A glutamate stands out from a helix of our target, bringing a negative charge to a site rich in tryptophan and histidine. The protein is a HigA family addiction module antidote from Pseudomonadota, and the binder is a nanobody. Every structure and binding effect here is computed, and none is measured.

Target: MRATTDQWNPHWAVHPGEHLAACIGSHGLSRERFARVADIPVETIDAIIGGQHPITLDIAVRIERSLGIMPDLWFILQSKWHRQQKAS

Starting nanobody: QVQLVESGGGVVQPGRSLRLSCAASGFTANILQTGWYRQAPGKQRELVARISSSGPNINYADSVKGRFTISRDNSKNTMYLQMNSLKPEDTAVYYCAAGQQGPGFTEYGHWGQGTQVTVSS

Numbering is sequential along each chain and follows no antibody scheme. That glutamate, target E18, faces the binder's CDR2 loop, while CDR3 reaches target W8 and H19. Mutations are always in the binder, and each variant is compared with the parent, the best design so far.

## F105M

F105 in CDR3 rests against target H19, C23, L73, W74 and L77. Is methionine here a gain, a loss or a wash?

Result: A predicted gain, and this variant becomes the parent. M105 trades target C23 for I69 and keeps the other contacts, so a flexible chain may fit this largely hydrophobic pocket better than a rigid ring. Target E18 also changes partners, losing its bonds to binder R50 and N57 and engaging L32, S52 and S54.

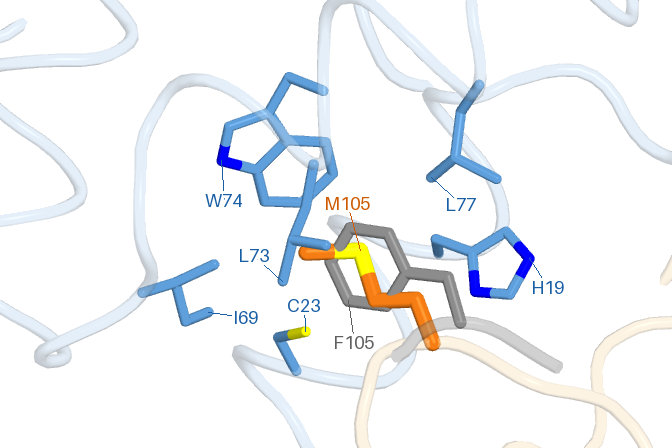
F105M among target H19, I69, L73, W74 and L77, with the old side chain gray, the new one orange and the target blue. These views use one predicted model apiece and draw its polar contacts as dashes; a bond that most other predictions lack is treated as absent in the text.

## Q101S/M105F/T106S

In CDR3, Q101 hydrogen-bonds to the side chain and backbone of target H19 and touches A22. M105 fills the pocket, and T106 grazes H19. What does Q101S/M105F/T106S do to affinity?

Result: Predicted affinity falls sharply. S101 hardly reaches H19, F105 exchanges I69 for C23, and S106 makes no lasting contact. Restoring phenylalanine undoes the earlier gain, and losing the glutamine's hydrogen bonds probably adds to the cost, though the shares cannot be separated.

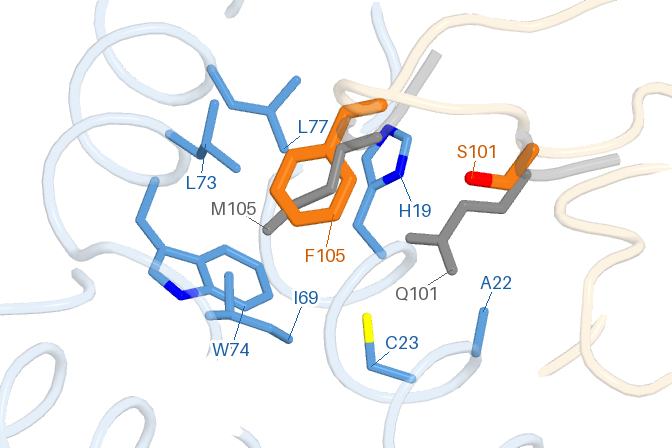
M105F and Q101S near target H19, A22, C23 and I69.

## E107Y

E107 in CDR3 lies against target W8. How does a variant with tyrosine here fare against the parent?

Result: It is predicted to fare far worse. No reliable binding pose emerges, leaving no new contacts to inspect. An aromatic ring might seem a natural neighbor for tryptophan, but it may be too bulky here, or the glutamate's carboxylate may be needed.

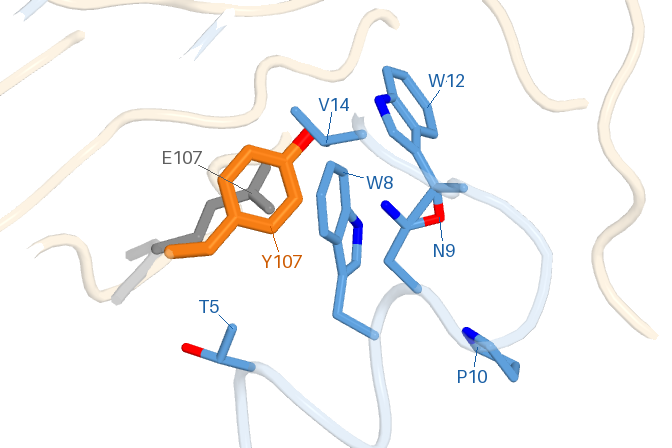
E107Y beside target W8, P10, W12 and V14.

## S53G/E107R/G109D

The backbone of S53 in CDR2 hydrogen-bonds to target E18. In CDR3, E107 contacts target W8 and G109 just brushes it. True or false: S53G/E107R/G109D no longer binds as well as the parent?

Result: True, it is predicted to bind much less well, and its placement on the target is uncertain. The charge reversal at 107 is a reasonable suspect, given E107Y, but a more flexible CDR2 or a new acid beside W8 could also contribute.

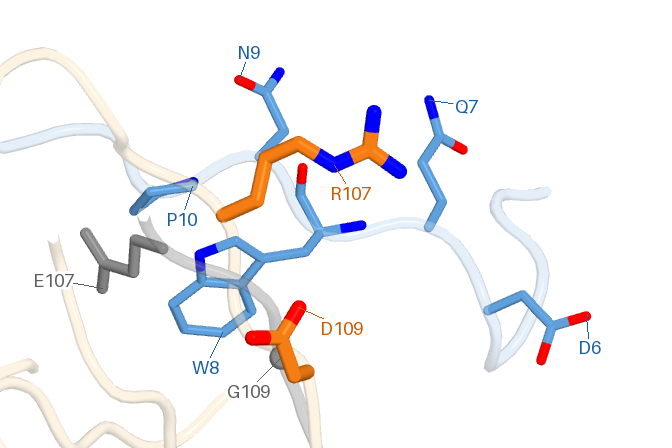
E107R and G109D laid onto the parent's pose, near target D6, W8 and P10.

## N57Q

N57 in CDR2 makes only glancing contact with target H15. Glutamine keeps the amide and adds a methylene. With N57Q, is binding tightened or loosened?

Result: Tightened, according to the prediction, and N57Q joins the parent. Q57 hydrogen-bonds to the backbone of target H15, and binder R50 gains a hydrogen bond to the backbone of target A13. The extra length probably brings the amide within reach of a partner.

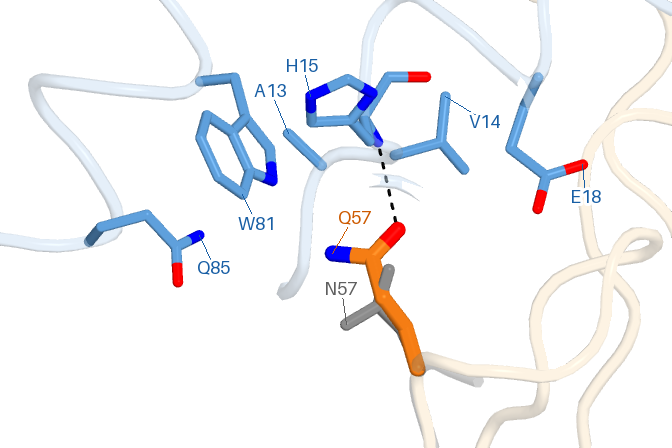
N57Q with target A13, H15, E18 and W81.

## L32P/S53G/P56G

L32 in CDR1 nestles against target V14, E18 and H19. In CDR2, the S53 backbone bonds to E18, and P56 rests on target G50. Is L32P/S53G/P56G a gain, a loss or a wash?

Result: A large predicted loss, with no dependable pose. Proline shortens the side chain at 32 and constrains its backbone, while the glycines may slacken the loop around E18. Any of these could be responsible.

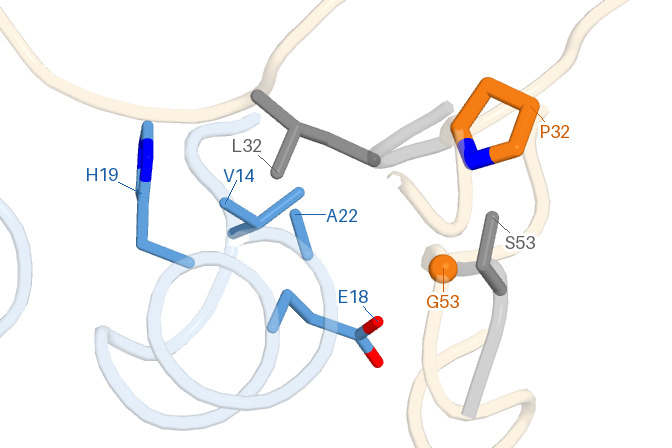
L32P and S53G laid onto the parent's pose, by target V14, E18, H19 and A22.

## R50P

R50, at the start of CDR2, lies along target W12 and hydrogen-bonds to the backbone of A13. How does proline here affect affinity?

Result: Computed affinity drops steeply. P50 still touches W12, but the A13 bond is gone, and binder Q33 shifts its hydrogen bond from the backbone of W12 to its side chain. Proline lacks a backbone NH and suits β-strands poorly, so it may disturb the strand leading into CDR2.

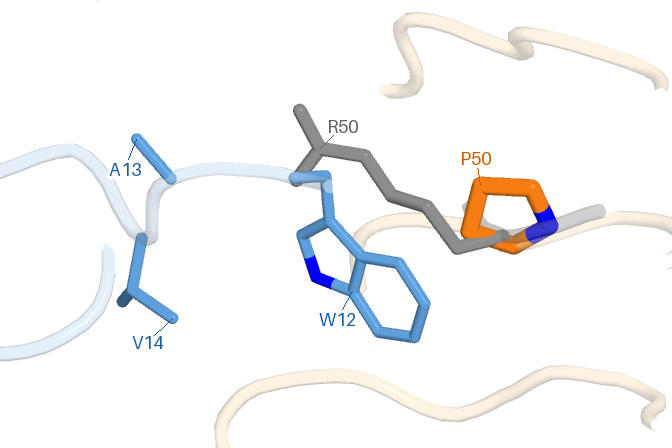
R50P next to target W12, A13 and V14.

## L32N

Return to L32 and its contacts with target V14, E18 and H19. Asparagine has a similar shape but is polar. How does L32N fare against the parent?

Result: Far worse in the prediction, which finds no convincing way to dock it. An amide is costly to bury without hydrogen-bond partners, so this position probably needs leucine's nonpolar surface against V14.

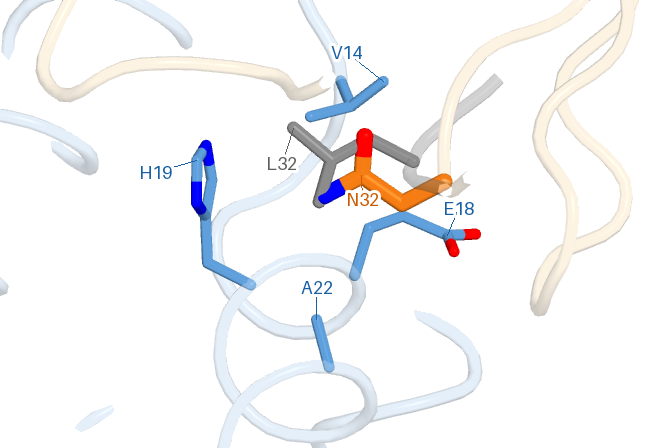
L32N laid onto the parent's pose, facing target V14, E18, H19 and A22.

## R50D

R50 again covers target W12 and bonds to the A13 backbone. Aspartate shortens the side chain and reverses its charge. True or false: R50D binds less well than the parent?

Result: True, predicted binding weakens, though less than with proline. D50 scarcely meets W12, binder Q33 loses its bond to the W12 backbone, and binder E107 moves from target W8 to H19. A short, charged group probably makes a poor cover for the tryptophan ring.

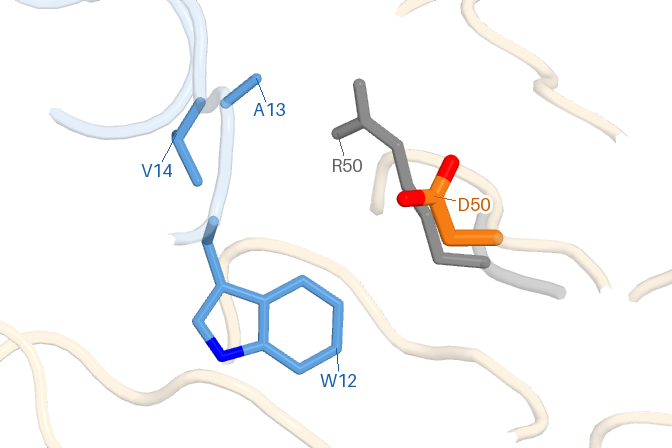
R50D alongside target W12, A13 and V14.

## N30D/S54Y/Q101H

N30 in CDR1 touches target A22. S54 in CDR2 hydrogen-bonds to target E18 through both backbone and hydroxyl, and contacts I49. Q101 bonds to target H19 and leans on A22. Does N30D/S54Y/Q101H tighten or loosen binding?

Result: It loosens predicted binding greatly, and no trustworthy pose remains. Tyrosine may crowd the turn around E18, and histidine may fail to reproduce the glutamine's bonds. With all three CDRs altered, no single mutation can take the blame.

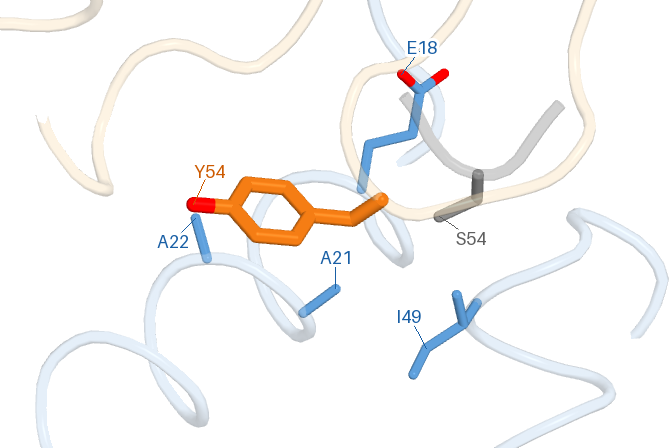
S54Y near target E18, A21, A22 and I49.

## E107M

In the current parent, E107 both touches target W8 and hydrogen-bonds to it. Methionine offers similar length without the charge. Is E107M a gain, a loss or a wash?

Result: A heavy predicted loss, leaving the binding pose unresolved. Since slender methionine fails as tyrosine does, bulk alone is an unlikely explanation. The carboxylate itself seems to matter.

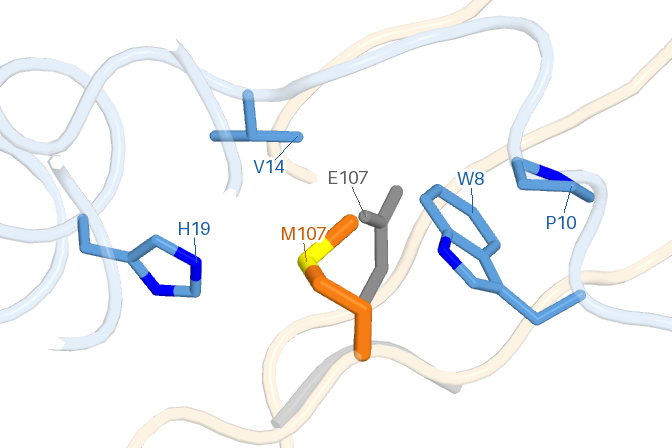
E107M with target W8, P10, V14 and H19.

## E107T

Threonine is shorter than glutamate but can still hydrogen-bond. What happens to affinity when it replaces E107 against target W8?

Result: Modelled affinity decreases greatly. T107 only skims target H19, and the binder shifts. Its Q33 leaves target W12 and V14 for E18, and its L47 loses target H11. Glutamate's reach and charge together may help hold the nanobody in position.

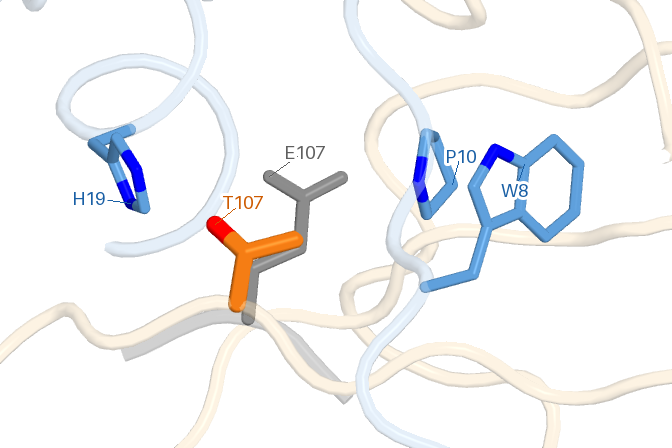
E107T near target W8, P10 and H19.

## R50V/A97Y/M105L

R50 contacts target W12 and the A13 backbone, and A97 in CDR3 touches target W8. M105 now sits among target H19, C23, I69, L73, W74 and L77. How does R50V/A97Y/M105L compare with the parent?

Result: It is predicted to fare better, and all three mutations are carried forward. V50 keeps the W12 contact without the A13 bond, Y97 lies against W8, and L105 retains the pocket contacts except C23. In the binder's framework, Y37 gains target H11 while L47 loses W12.

Valine suits a strand, tyrosine offers W8 more surface, and leucine is hydrophobic with less flexibility to lose than methionine. Any of these may help, but none is tested alone. We can say that arginine at 50 is dispensable in this combination.

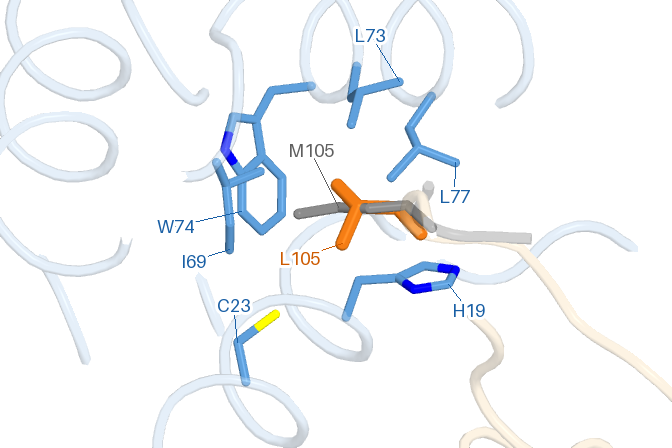
M105L among target H19, C23, I69, L73, W74 and L77.

## L32H/S54V/Q57L

L32 meets target V14, E18 and H19, and S54 bonds to E18. In this parent, Q57 hydrogen-bonds to the backbone of target G50. True or false: L32H/S54V/Q57L falls short of the parent?

Result: True, predicted binding is far weaker, with no well-defined pose. Valine and leucine cannot supply the side-chain hydrogen bonds of serine and glutamine, while histidine brings polarity where asparagine has already fared badly. Each is a plausible cause.

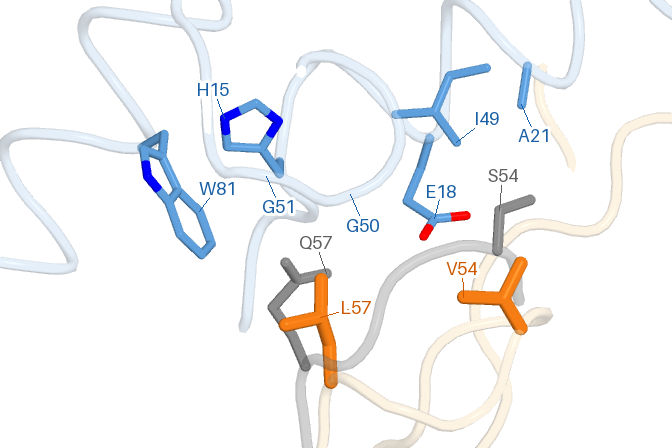
Q57L and S54V laid onto the parent's pose, near target H15, E18, I49 and G50.

## H110D

H110, at the end of CDR3, has no persistent contact with the target. With aspartate here, is binding tightened or loosened?

Result: Seemingly neither, as predicted binding is about the same, and the parent stays. D110 forms a salt bridge with target R2, which binder Y108 also touches, but binder S52 and S54 lose side-chain hydrogen bonds to target E18. These changes may cancel, or a salt bridge so near the target's terminus may be worth little.

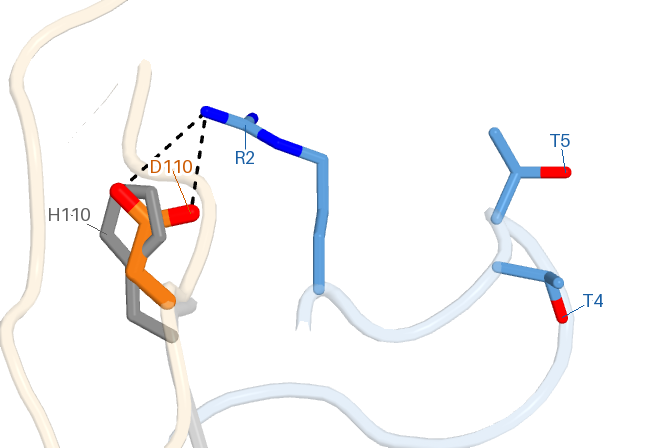
H110D with target R2, T4 and T5.

## G55A

G55 in CDR2 gives a backbone hydrogen bond to target E18. Is adding a methyl group with G55A a gain, a loss or a wash?

Result: A predicted wash, and the parent keeps its glycine. A55 preserves the E18 bond and touches target G50, but binder P56 and Q57 lose their contacts with G50. The methyl appears to exchange one way of meeting that residue for another.

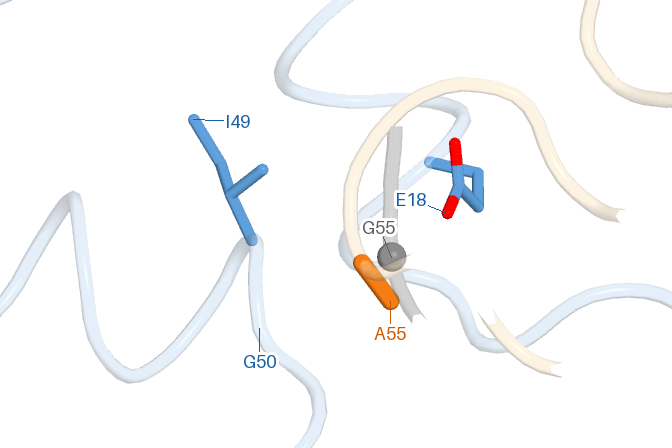
G55A beside target E18, I49 and G50.

## S54D

S54 holds target E18 through its backbone and hydroxyl. What does aspartate in its place do to affinity?

Result: Predicted affinity falls a long way, and no credible pose is found. Aspartate replaces a hydrogen-bond donor with a negative charge next to E18, so repulsion is the likely cause.

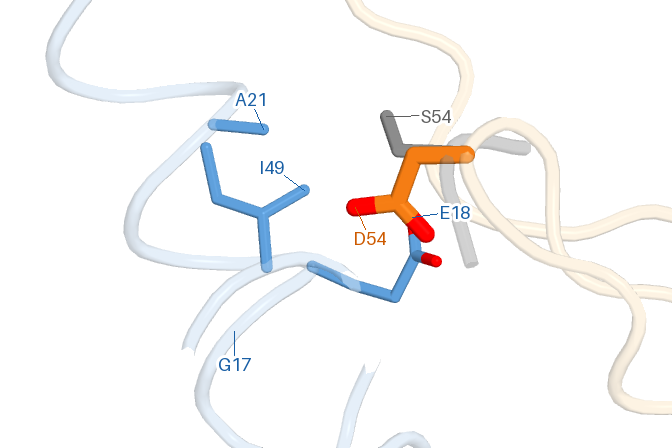
S54D laid onto the parent's pose, near target G17, E18, A21 and I49.

## What does this target want?

The best design overall is the R50V/A97Y/M105L variant. Relative to the start it carries R50V/N57Q/A97Y/F105L, and it is predicted to bind far better, with a confidently modelled interface.

Final nanobody: QVQLVESGGGVVQPGRSLRLSCAASGFTANILQTGWYRQAPGKQRELVAVISSSGPQINYADSVKGRFTISRDNSKNTMYLQMNSLKPEDTAVYYCYAGQQGPGLTEYGHWGQGTQVTVSS

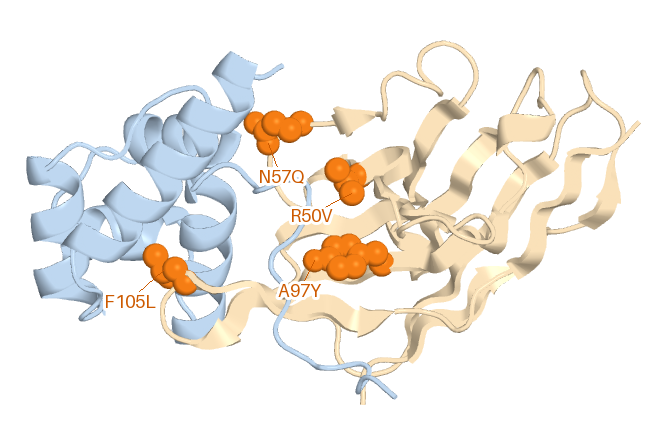
The final complex, with the target pale blue, the binder pale orange and the side chains that differ from the start as orange spheres.

The predictions favor a CDR2 that surrounds target E18 with hydrogen-bond donors: the backbone of residues 53 to 55 and the hydroxyls of S52 and S54. Glutamine at 57 reaches the target's backbone, and Q101 supplies polar contacts to target H19.

They also favor nonpolar packing around those bonds. Binder position 32 wants leucine against target V14, and 105 wants a nonaromatic hydrophobic chain among target I69, L73, W74 and L77. Methionine helps there alone, while leucine succeeds together with V50 on target W12 and Y97 on target W8. Position 107, beside target W8 and P10, prefers glutamate to every replacement tried.

What the predictions disfavor is polarity at 32, proline or aspartate at 50, an acid at 54 and the loss of E107. An added contact, as at 55 or 110, brings no predicted benefit in these variants, where existing contacts are given up in exchange.